# An antibody Fv against a bacterial ABM domain

The site on this bacterial ABM domain-containing protein posed a problem of mixed chemistry. Its helices set acidic and basic side chains among aromatic and aliphatic ones, with a polar stretch of strand alongside. A binder had to cover the nonpolar surface while repaying any charged group it stripped of water.

Target sequence: MIVAAFKYKVNPEFQEEFEGLYSYARKHVSMIEGYDGHEVYNGENGHNMLVVYFKDKDSFLIWDEHPEHKKYKERGKTEIFESYDVSVGEVFERHTK

Starting Fv: VH: EVKLVESGGGLGQPGGSLRLSCATSGFTKRVHEMNWARQPPGKALEWLGFIIIIVLDSTTEYSASVKGRFTISRDNSQGILYLQMNTLRAEDSATYYCARERNDVIAYWGQGTSVTVSS VL: DVLMTQTPLSLPVSLGDQASISCRFSQSRPRSNQDSYLEWYLQKSGQSPKLLIYKYSNRASGVPDRFSGSGSGTDFTLKISRVEAEDLGVYYCFQDVNPLGTFGGGTKLEIK

Folding the sequences together gives this model.
């Protein structure tokens, strides 16, 4: 299982653009075979975290390398996000209740 | 304050066309999502489609019931959302609502405009 | 296509009763319930729909705490702990994953 953790803070002047991009992405990512859900955590002072789950690395790469996703990632890096931090890892242990 | 106002409803003929408008205020010219829904008299709400405008592009999706007959578009300069309704049918008789997402949730609804397609 | 079934279609109550409304999907939901895009709306007679609950369990601004949403997998529930006259109307569940939107068939909450 692959977990992608995306910490971000949106530049306030691009908040509506971010909402459109996120809405597009979350509606379409679930169509990727091997997508296994996502979570959004909204913290204090506009600090947020998006966590996305994929069955395996191949499933993650289909999403990560998708032409539309790459286009939107570039706009995020340059304008939309005030800050971001992305970590992608393979899960070796998981516990749930 | 965000405000949505539908207009352009009225009487249509089977096989004819109508164009509905949704005037938006309290927004700037920015990328966001807009939706259309309808409700036939005494029946459940039905989602019709969305438009998402992302900088230099837009994408639309439609319910199977209207795909190929209805078209959603937006004039970004005036903040007006449109629903072009072609090939009208009696079952298209309903109150039509425009709605807008905020924080990935449809949170703002207009008052609706009534469309009647004579049989 | 994701099929959603909302039950009951009509729910007669007395004021002060607890009410429970169900929305069920034909397919399994994603692993995490936090990415479950299921909303609850109330439509009062002659009015537009109003958001009550978003992302299955979060109350919208100004919604009283007698409203609660819960669920997992394919089954989701809206509960009203003590029905008041202002709660009467038609309740709808809604989802917009893959990427088409779907409303449930509605539940009319009405006085016995």
């Amino acid at each position: 299982m692959i977990v992608a953790a995306f910490k971000y803070k949106v530049n306030p002047e691009f908040q509506e653009e971010f909402e459109g991009l996120y809405s597009y992405a979350r509606k379409h990512v679930s169509m990727i075979e091997g997508y296994d859900g996502h979570e959004v955590y909204n913290g204090e002072n506009g600090h947020n975290m998006l966590v996305v789950y994929f069955k395996d690395k191949d499933s993650f790469l289909i999403w990560d390398e998708h032409p539309e996703h790459k286009k939107y990632k570039e706009r995020g890096k340059t304008e939309i996000f005030e800050s971001y931090d992305v970590s992608v890892g393979e899960v070796f242990e998981r516990h749930t209740k | 304050e965000v405000k949505l106002v539908e207009s352009g409803g009225g009487l249509g003929q089977p096989g004819g066309s109508l164009r509905l408008s949704c005037a938006t205020s309290g927004f700037t010219k920015r990328v966001h999502e807009m939706n259309w829904a309808r409700q036939p008299p005494g029946k459940a709400l039905e989602w019709l489609g969305f438009i998402i405008i992302i900088v230099l592009d837009s994408t639309t999706e439609y319910s199977a019931s209207v795909k190929g007959r209805f078209t959603i578009s937006r004039d970004n300069s005036q903040g007006i959302l449109y629903l072009q309704m072609n090939t009208l049918r009696a079952e298209d008789s309903a109150t039509y609502y425009c709605a807008r997402e905020r924080n990935d949730v449809i949170a703002y609804w207009g008052q609706g405009t009534s469309v009647t397609v004579s049989s | 296509d994701v099929l959603m079934t909302q039950t009951p279609l009509s729910l007669p109550v007395s004021l002060g009763d607890q009410a429970s409304i169900s929305c069920r999907f034909s397919q399994s939901r994603p692993r995490s319930n936090q990415d479950s895009y299921l909303e609850w709306y109330l439509q009062k007679s002659g009015q537009s729909p109003k958001l009550l609950i978003y992302k299955y369990s979060n109350r919208a601004s100004g919604v009283p705490d007698r409203f609660s949403g819960s669920g997992s997998g394919t089954d989701f529930t809206l509960k009203i702990s003590r029905v008041e006259a202002e709660d009467l109307g038609v309740y709808y569940c809604f989802q917009d994953v893959n990427p088409l939107g779907t409303f449930g068939g509605g539940t009319k909450l009405e006085i016995k």

All structures and binding outcomes here were computational predictions, and none was measured. Binder residues carry H: or L: for the heavy or light chain, numbered sequentially along each, while target residues have no prefix. Each variant was built on and compared with the reference, the best design up to that point. Its mutations were carried forward only if it became the new reference.

## The light-chain loops and CDR-H1

Variant 1 changed L:arginine 31 to histidine, L:valine 97 to leucine and L:asparagine 98 to glutamine. The arginine had formed a salt bridge with Asp36 while sitting near the like-charged Arg94. The valine had grazed Arg26, Lys27 and Ser30, and the asparagine had hydrogen-bonded to Lys27 and Ser30 and touched Met31. The modelled interaction was essentially unchanged. L:His31 only skimmed the strand, L:Leu97 rested against Tyr35, and L:Gln98 bonded to the Ser30 backbone, so gains and losses may have cancelled.

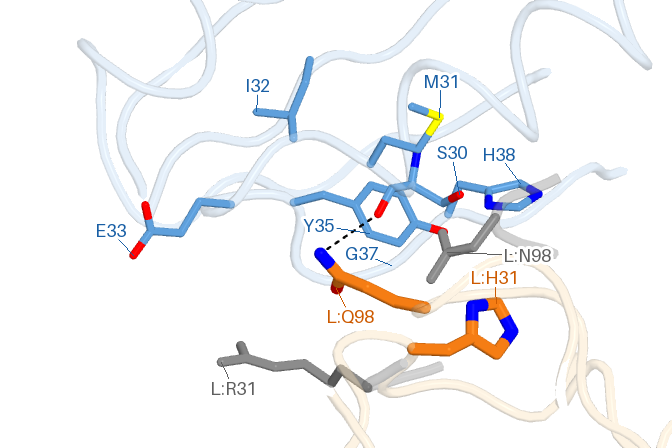
L:arginine 31 to histidine and L:asparagine 98 to glutamine near Ser30, Met31 and Tyr35, with old side chains gray, new ones orange and target residues blue. Each close-up shows one of several predicted models, with close polar atoms joined by dashes; the text follows the consensus of the predictions, so the two can differ.

Variant 2 took H:valine 31 to isoleucine and L:serine 32 to glycine. The valine had no stable contact, and the serine had brushed His38 and Glu39. The calculation showed no preference. Both replacements stayed just as peripheral, which probably explained the tie.

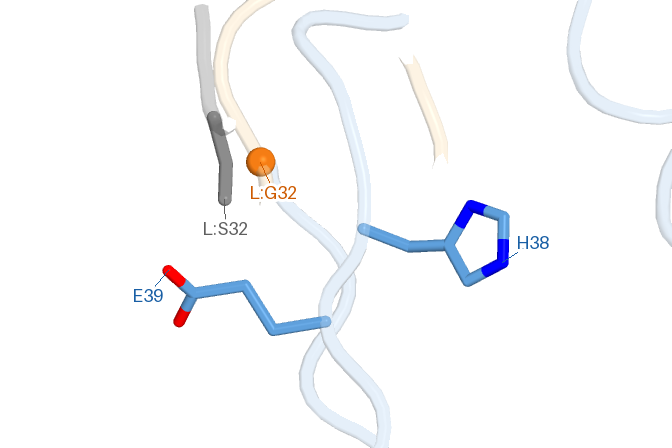
L:serine 32 to glycine, with His38 and Glu39.

Variant 3 paired H:arginine 30 to serine, at a position grazing Glu16, with L:arginine 31 to histidine, at the salt bridge to Asp36. Predicted binding stayed level. H:Ser30 made no contact, while L:His31 lay against Tyr35 and Asp36 and bonded to the Tyr35 backbone. The salt bridge again seemed dispensable, perhaps because repulsion from Arg94 had offset it.

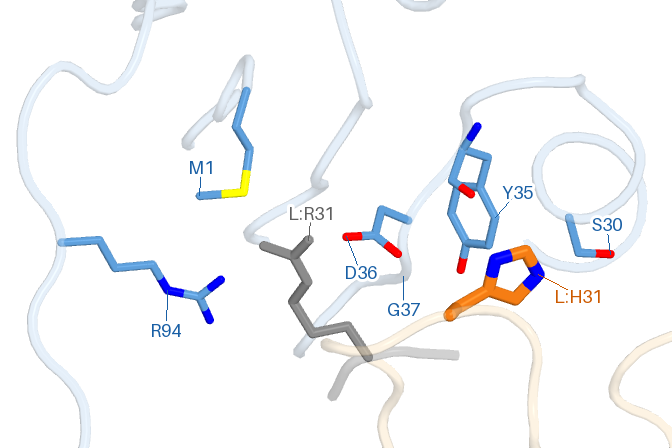
L:arginine 31 to histidine, with Tyr35, Asp36 and Arg94.

## The central helix from Glu16 to Lys27

Variant 4 changed H:aspartate 104 to glutamine, L:aspartate 96 to asparagine and L:asparagine 98 to glutamine. Both aspartates had formed salt bridges with Arg26, the heavy-chain one also touching Tyr22 and the light-chain one also pairing with Lys27. The asparagine had engaged Lys27, Ser30 and Met31. The modelled interaction got stronger, and this became the reference. H:Gln104 hydrogen-bonded to Arg26 and lay across Tyr22 and Ser23, L:Asn96 made a backbone hydrogen bond with Arg26, and L:Gln98 only grazed Ser30. Neutral amides may have satisfied Arg26 at a lower desolvation cost than clustered carboxylates, although no mutation was isolated.

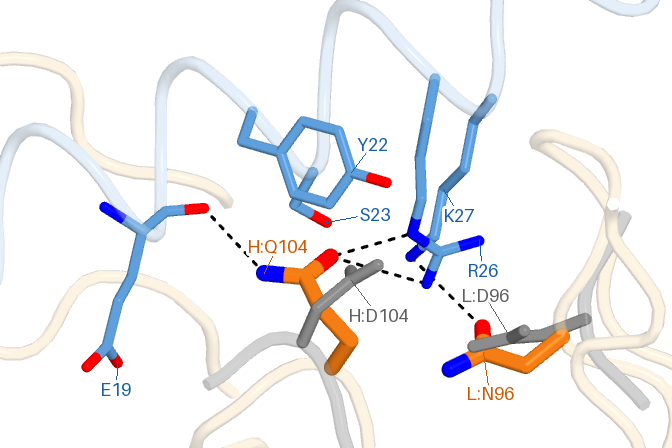
H:aspartate 104 to glutamine and L:aspartate 96 to asparagine, with Tyr22, Ser23, Arg26 and Lys27.

In variant 5, the mutations were H:arginine 30 to lysine, H:histidine 32 to threonine and H:isoleucine 53 to leucine. Only the arginine had held a steady contact, a salt bridge with Glu17 that appeared in variant 4. The computed result was about the same. H:Lys30 brushed Glu16 and Glu17, H:Thr32 met Glu16, and H:Leu53 skimmed Gly20, plausibly an even trade of minor contacts.

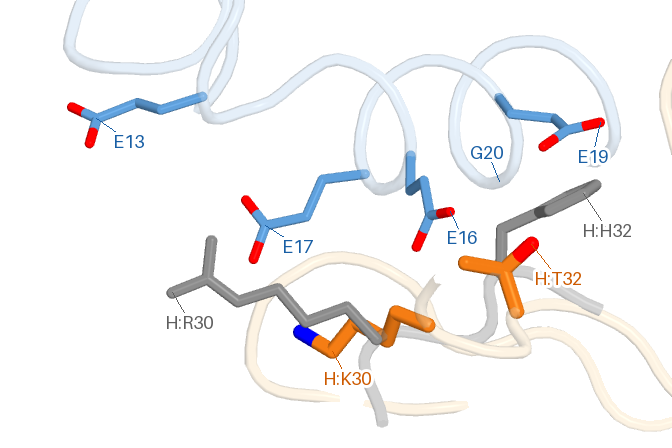
H:arginine 30 to lysine and H:histidine 32 to threonine, with Glu16 and Glu17.

Variant 6 combined H:histidine 32 to tyrosine, H:isoleucine 52 to valine, H:glutamate 101 to isoleucine and H:arginine 102 to asparagine. The histidine had been free of the target, and the isoleucine had covered Gly20, Ser23 and Tyr24. The glutamate had bridged Arg26 and Lys27, and the arginine had grazed Glu19. The calculation strongly disfavored the set. H:Val52 kept only Tyr24, the other replacements made no stable contact, and L:Tyr37 lost its hold on Tyr22 and Arg26. Shedding so much contact without compensation was the likely cause.

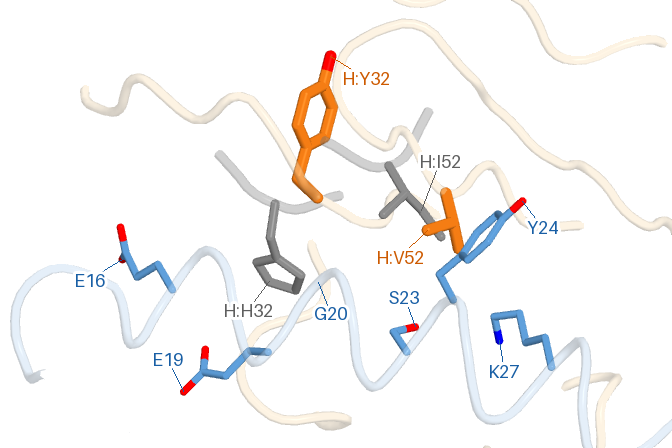
H:isoleucine 52 to valine and H:histidine 32 to tyrosine, with Glu16, Gly20, Ser23 and Tyr24.

Variant 7 changed H:valine 31 to lysine, H:isoleucine 52 to arginine, L:asparagine 33 to aspartate and L:aspartate 35 to asparagine. The valine had brushed Glu16, the isoleucine had covered Gly20, Ser23 and Tyr24, and neither light-chain residue had a steady partner in the reference. Predicted binding strengthened, making this the reference. The Fv shifted, with H:Arg52 lying against Tyr24, L:Asn35 bonding to the His38 backbone and the unchanged H:His32 bonding to Glu16. H:Lys31 and L:Asp33 made no stable contact. Arginine can stack on aromatic rings, but the gain may have belonged to the new pose as a whole.

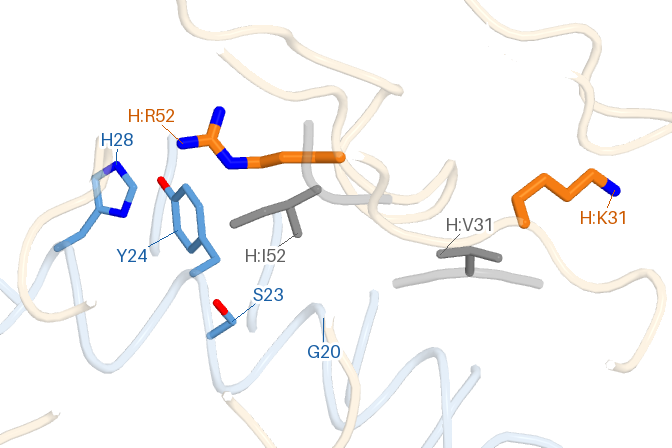
H:isoleucine 52 to arginine and H:valine 31 to lysine, with Gly20, Ser23, Tyr24 and His28.

Variant 8 took H:threonine 28 to alanine and H:glutamate 101 to proline. The threonine had grazed Glu16, while the glutamate had bonded to Ser23 and paired with Arg26. The calculation favored this variant, which took over as the reference. Neither new residue held the target, but H:Lys31 settled against Glu16 and Glu17, and H:Gln104 gained a hydrogen bond to Glu19. Proline may have stiffened CDR-H3 in a useful shape, although the alanine's share was unknown.

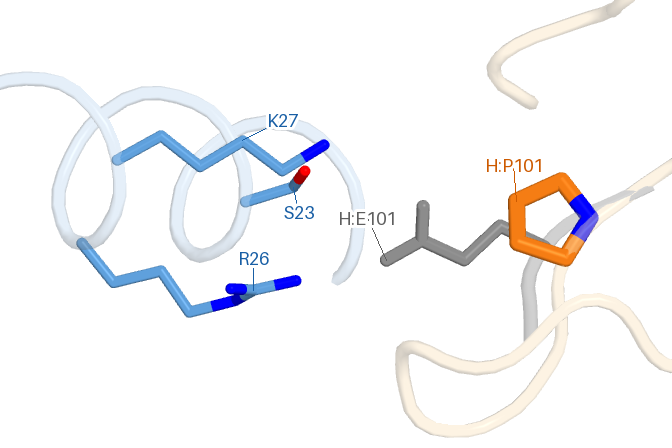
H:glutamate 101 to proline, with Ser23, Arg26 and Lys27.

## CDR-H2 and the surface around Tyr72

Variant 9 changed H:lysine 31 to isoleucine, H:glutamate 33 to aspartate, H:leucine 56 to glutamine and L:serine 32 to asparagine. The lysine had engaged Glu13, Glu16 and Glu17, and the leucine had nestled among Leu21, Tyr24 and Tyr72. The glutamate had skimmed Ser23 and Lys27, and the serine Asp36 and Gly37. The modelled interaction became much weaker. In a shifted pose, L:Asn32 hydrogen-bonded to Asp36, His38 and Arg94, but none of the heavy-chain replacements held the target. Bonds along the strand apparently could not make up for lost helix contacts.

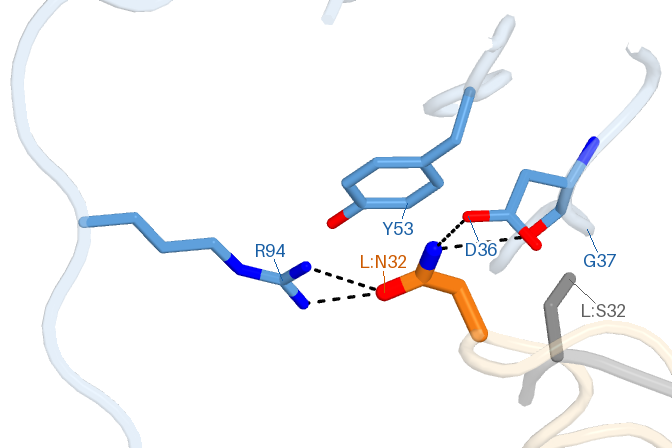
L:serine 32 to asparagine, with Asp36, Gly37, Tyr53 and Arg94, the old binder laid onto the new pose.

Variant 10 combined H:aspartate 57 to alanine, L:asparagine 35 to isoleucine and L:valine 97 to alanine. The aspartate had paired with Lys71 and Arg75 and bonded to Tyr72. The asparagine had held His38, and the valine had grazed Arg26, Lys27 and Ser30. Computed binding weakened. L:Ala97 kept that light touch, but H:Ala57 and L:Ile35 made no stable contact, and the backbone hydrogen bonds of H:Val55 and H:Leu56 disappeared. Either lost polar side chain could have been responsible.

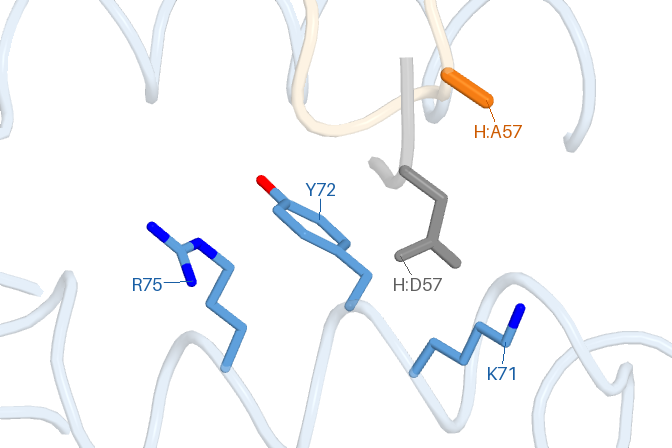
H:aspartate 57 to alanine, with Lys71, Tyr72 and Arg75.

Variant 11 carried H:glutamate 33 to leucine, H:leucine 56 to valine and L:tyrosine 56 to valine. The glutamate had brushed Ser23 and Lys27, the leucine had sat among Leu21, Tyr24 and Tyr72, and the tyrosine had no steady contact. The calculation heavily disfavored it. The pose moved, leaving H:Val56 against Lys71 and Tyr72 and the other replacements without partners, while CDR-H1 contacts with Glu16 were lost. Valine may have been too short for the nonpolar patch, though its companions could also have disturbed the loops.

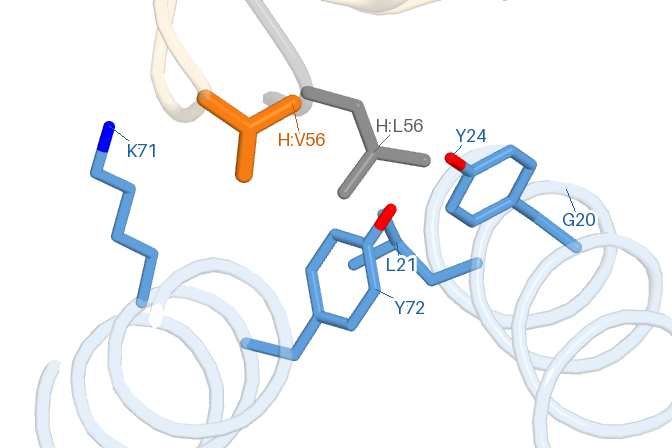
H:leucine 56 to valine, with Leu21, Tyr24, Lys71 and Tyr72.

## The third loops beside Lys27 and His28

Variant 12 changed H:proline 101 to glutamate, L:tyrosine 56 to valine and L:proline 99 to alanine. Of these, only L:Pro99 had steadily touched the target, at His28. Predicted binding fell sharply. H:Glu101 bonded to Ser23 and formed salt bridges with Arg26 and Lys27, L:Ala99 merely skimmed Lys27 and Met31, and L:Val56 stayed clear. The added ion pairs did not rescue the design, perhaps because removing the prolines loosened both loops.

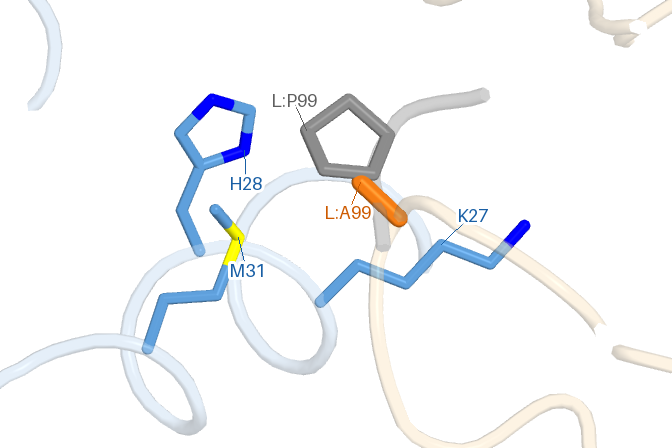
L:proline 99 to alanine, with Lys27, His28 and Met31.

Variant 13 combined H:glutamate 33 to leucine, L:valine 97 to leucine and L:proline 99 to alanine. The glutamate and valine had lightly touched the helix around Lys27, and the proline had rested on His28. It was strongly disfavored by the calculation. The complex could not be placed reliably, so contacts offered no explanation. H:Leu33 and L:Ala99 had each appeared in another much weaker variant, making both suspects.

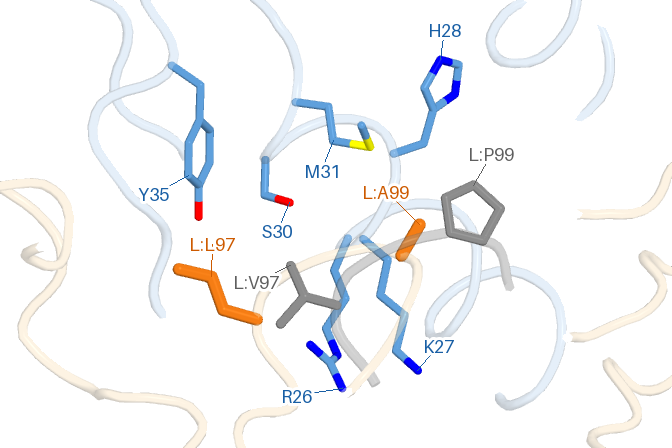
L:valine 97 to leucine and L:proline 99 to alanine, with Arg26, Lys27, His28 and Met31.

## The CDR-H2 tip between Tyr24 and Arg75

Variant 14 took H:arginine 52 to phenylalanine, H:leucine 56 to valine and L:valine 97 to threonine. The arginine had lain against Tyr24, the leucine among Leu21, Tyr24 and Tyr72, and the valine loosely beside Arg26, Lys27 and Ser30. The modelled interaction got far weaker. In a shifted pose, H:Phe52 covered Gly20, Leu21 and Tyr24, and L:Thr97 made a backbone hydrogen bond with Ser30. However, H:Val56 lost the target and CDR-H1 contacts with Glu16 and Glu17 fell away, so the ring's extra coverage seemed insufficient compensation.

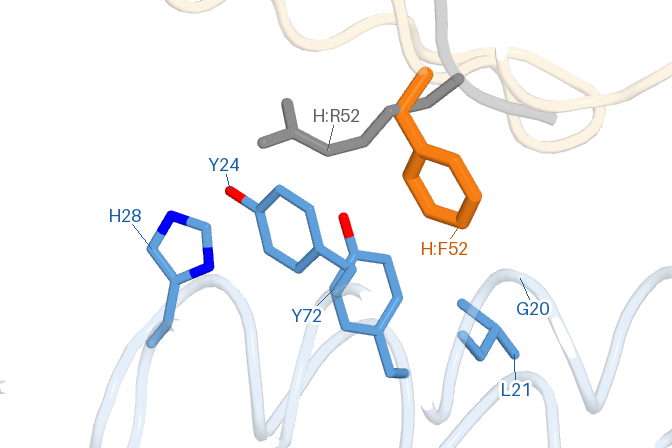
H:arginine 52 to phenylalanine, with Gly20, Leu21 and Tyr24.

Variant 15 paired H:leucine 56 to valine, in that same nonpolar patch, with L:valine 97 to leucine, at the glancing contact near Lys27. Predicted binding was weaker. H:Val56 kept Tyr24 and Tyr72 but no longer reached Leu21, while L:Leu97 stayed peripheral. Since L:Leu97 had been tolerated in variant 1, the shorter heavy-chain residue was the likelier cause.

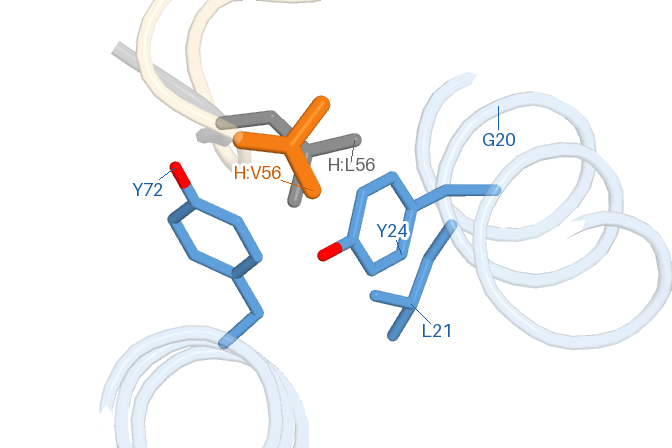
H:leucine 56 to valine, with Gly20, Leu21, Tyr24 and Tyr72.

Variant 16 changed H:leucine 56 to tyrosine, H:aspartate 57 to tryptophan and L:tyrosine 37 to phenylalanine. The leucine and aspartate had together held Tyr72 and its neighbors, while the tyrosine had bonded to Tyr22 and leaned on Arg26. The calculation disfavored this by a wide margin and gave no dependable arrangement. Crowding by the large rings, loss of the carboxylate and loss of the hydroxyl were all possible causes.

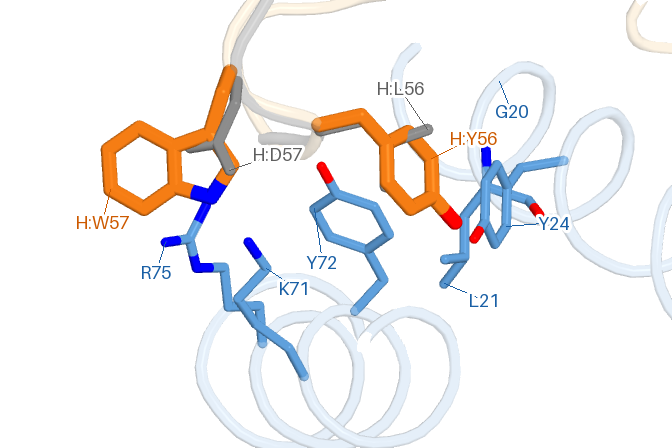
H:leucine 56 to tyrosine and H:aspartate 57 to tryptophan, with Leu21, Tyr24, Tyr72 and Arg75, the variant laid onto the earlier design's pose.

Variant 17 combined H:isoleucine 53 to methionine, H:valine 55 to leucine, H:aspartate 57 to methionine and L:valine 97 to isoleucine. H:Ile53 had covered Glu17 and Gly20, H:Val55 had made a backbone hydrogen bond with Arg75, H:Asp57 had held Lys71, Tyr72 and Arg75, and L:Val97 had grazed the central helix. Computed binding was much weaker. The pose was too uncertain to read, but methionine could not have replaced the aspartate's salt bridges.

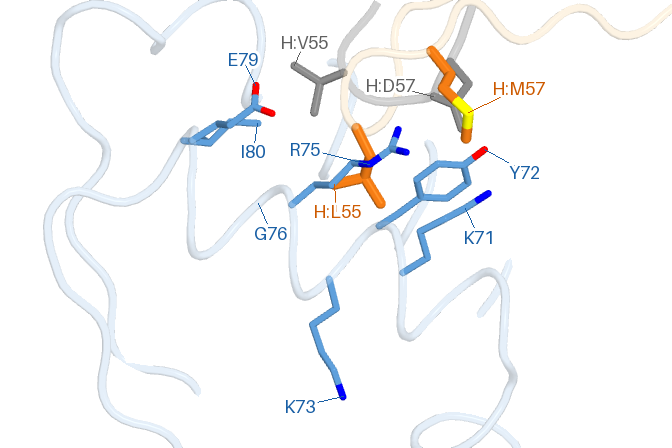
H:valine 55 to leucine and H:aspartate 57 to methionine, with Lys71, Tyr72 and Arg75, the variant laid onto the earlier design's pose.

## The interface as a whole

Variant 8, which accumulated the mutations of variants 4, 7 and 8, was the best overall. Its interface was confidently modelled, and its predicted binding was far stronger than that of the starting Fv.

Final Fv: VH: EVKLVESGGGLGQPGGSLRLSCATSGFAKRKHEMNWARQPPGKALEWLGFIRIIVLDSTTEYSASVKGRFTISRDNSQGILYLQMNTLRAEDSATYYCARPRNQVIAYWGQGTSVTVSS VL: DVLMTQTPLSLPVSLGDQASISCRFSQSRPRSDQNSYLEWYLQKSGQSPKLLIYKYSNRASGVPDRFSGSGSGTDFTLKISRVEAEDLGVYYCFQNVQPLGTFGGGTKLEIK

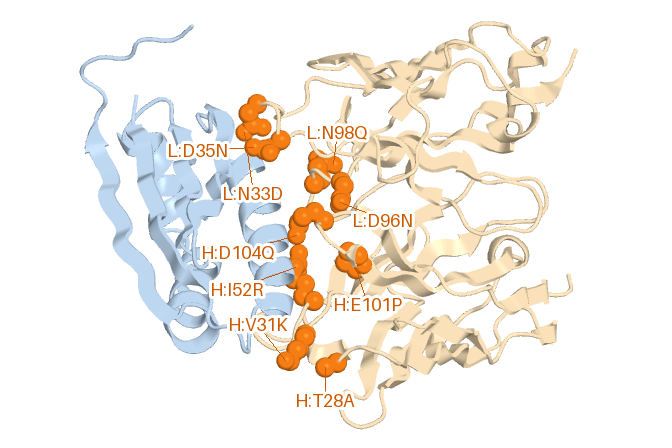
The final complex, with the target pale blue, the binder pale orange and side chains that differ from the start as orange spheres.

The predictions favored a CDR-H2 that matched both chemistries around Tyr72: leucine at H:56 reaching Leu21 and Tyr24, and aspartate at H:57 facing Lys71 and Arg75. H:Arg52 on Tyr24 and H:Ile53 over Glu17 and Gly20 completed that patch. Near Arg26 they favored neutral polar residues, H:Gln104, L:Asn96 and L:Tyr37, with prolines at H:101 and L:99. At the edges, H:Lys31 and H:His32 met the acidic end of the helix, and L:Asn35 bonded to the His38 backbone.

Every variant that replaced H:Leu56, H:Asp57, H:Glu33 or L:Pro99 was disfavored, although mutations always came in groups and these attributions remained inferences. The predictions argued against shortening H:Leu56, making H:57 nonpolar, or adding carboxylates around Arg26 merely to gain salt bridges.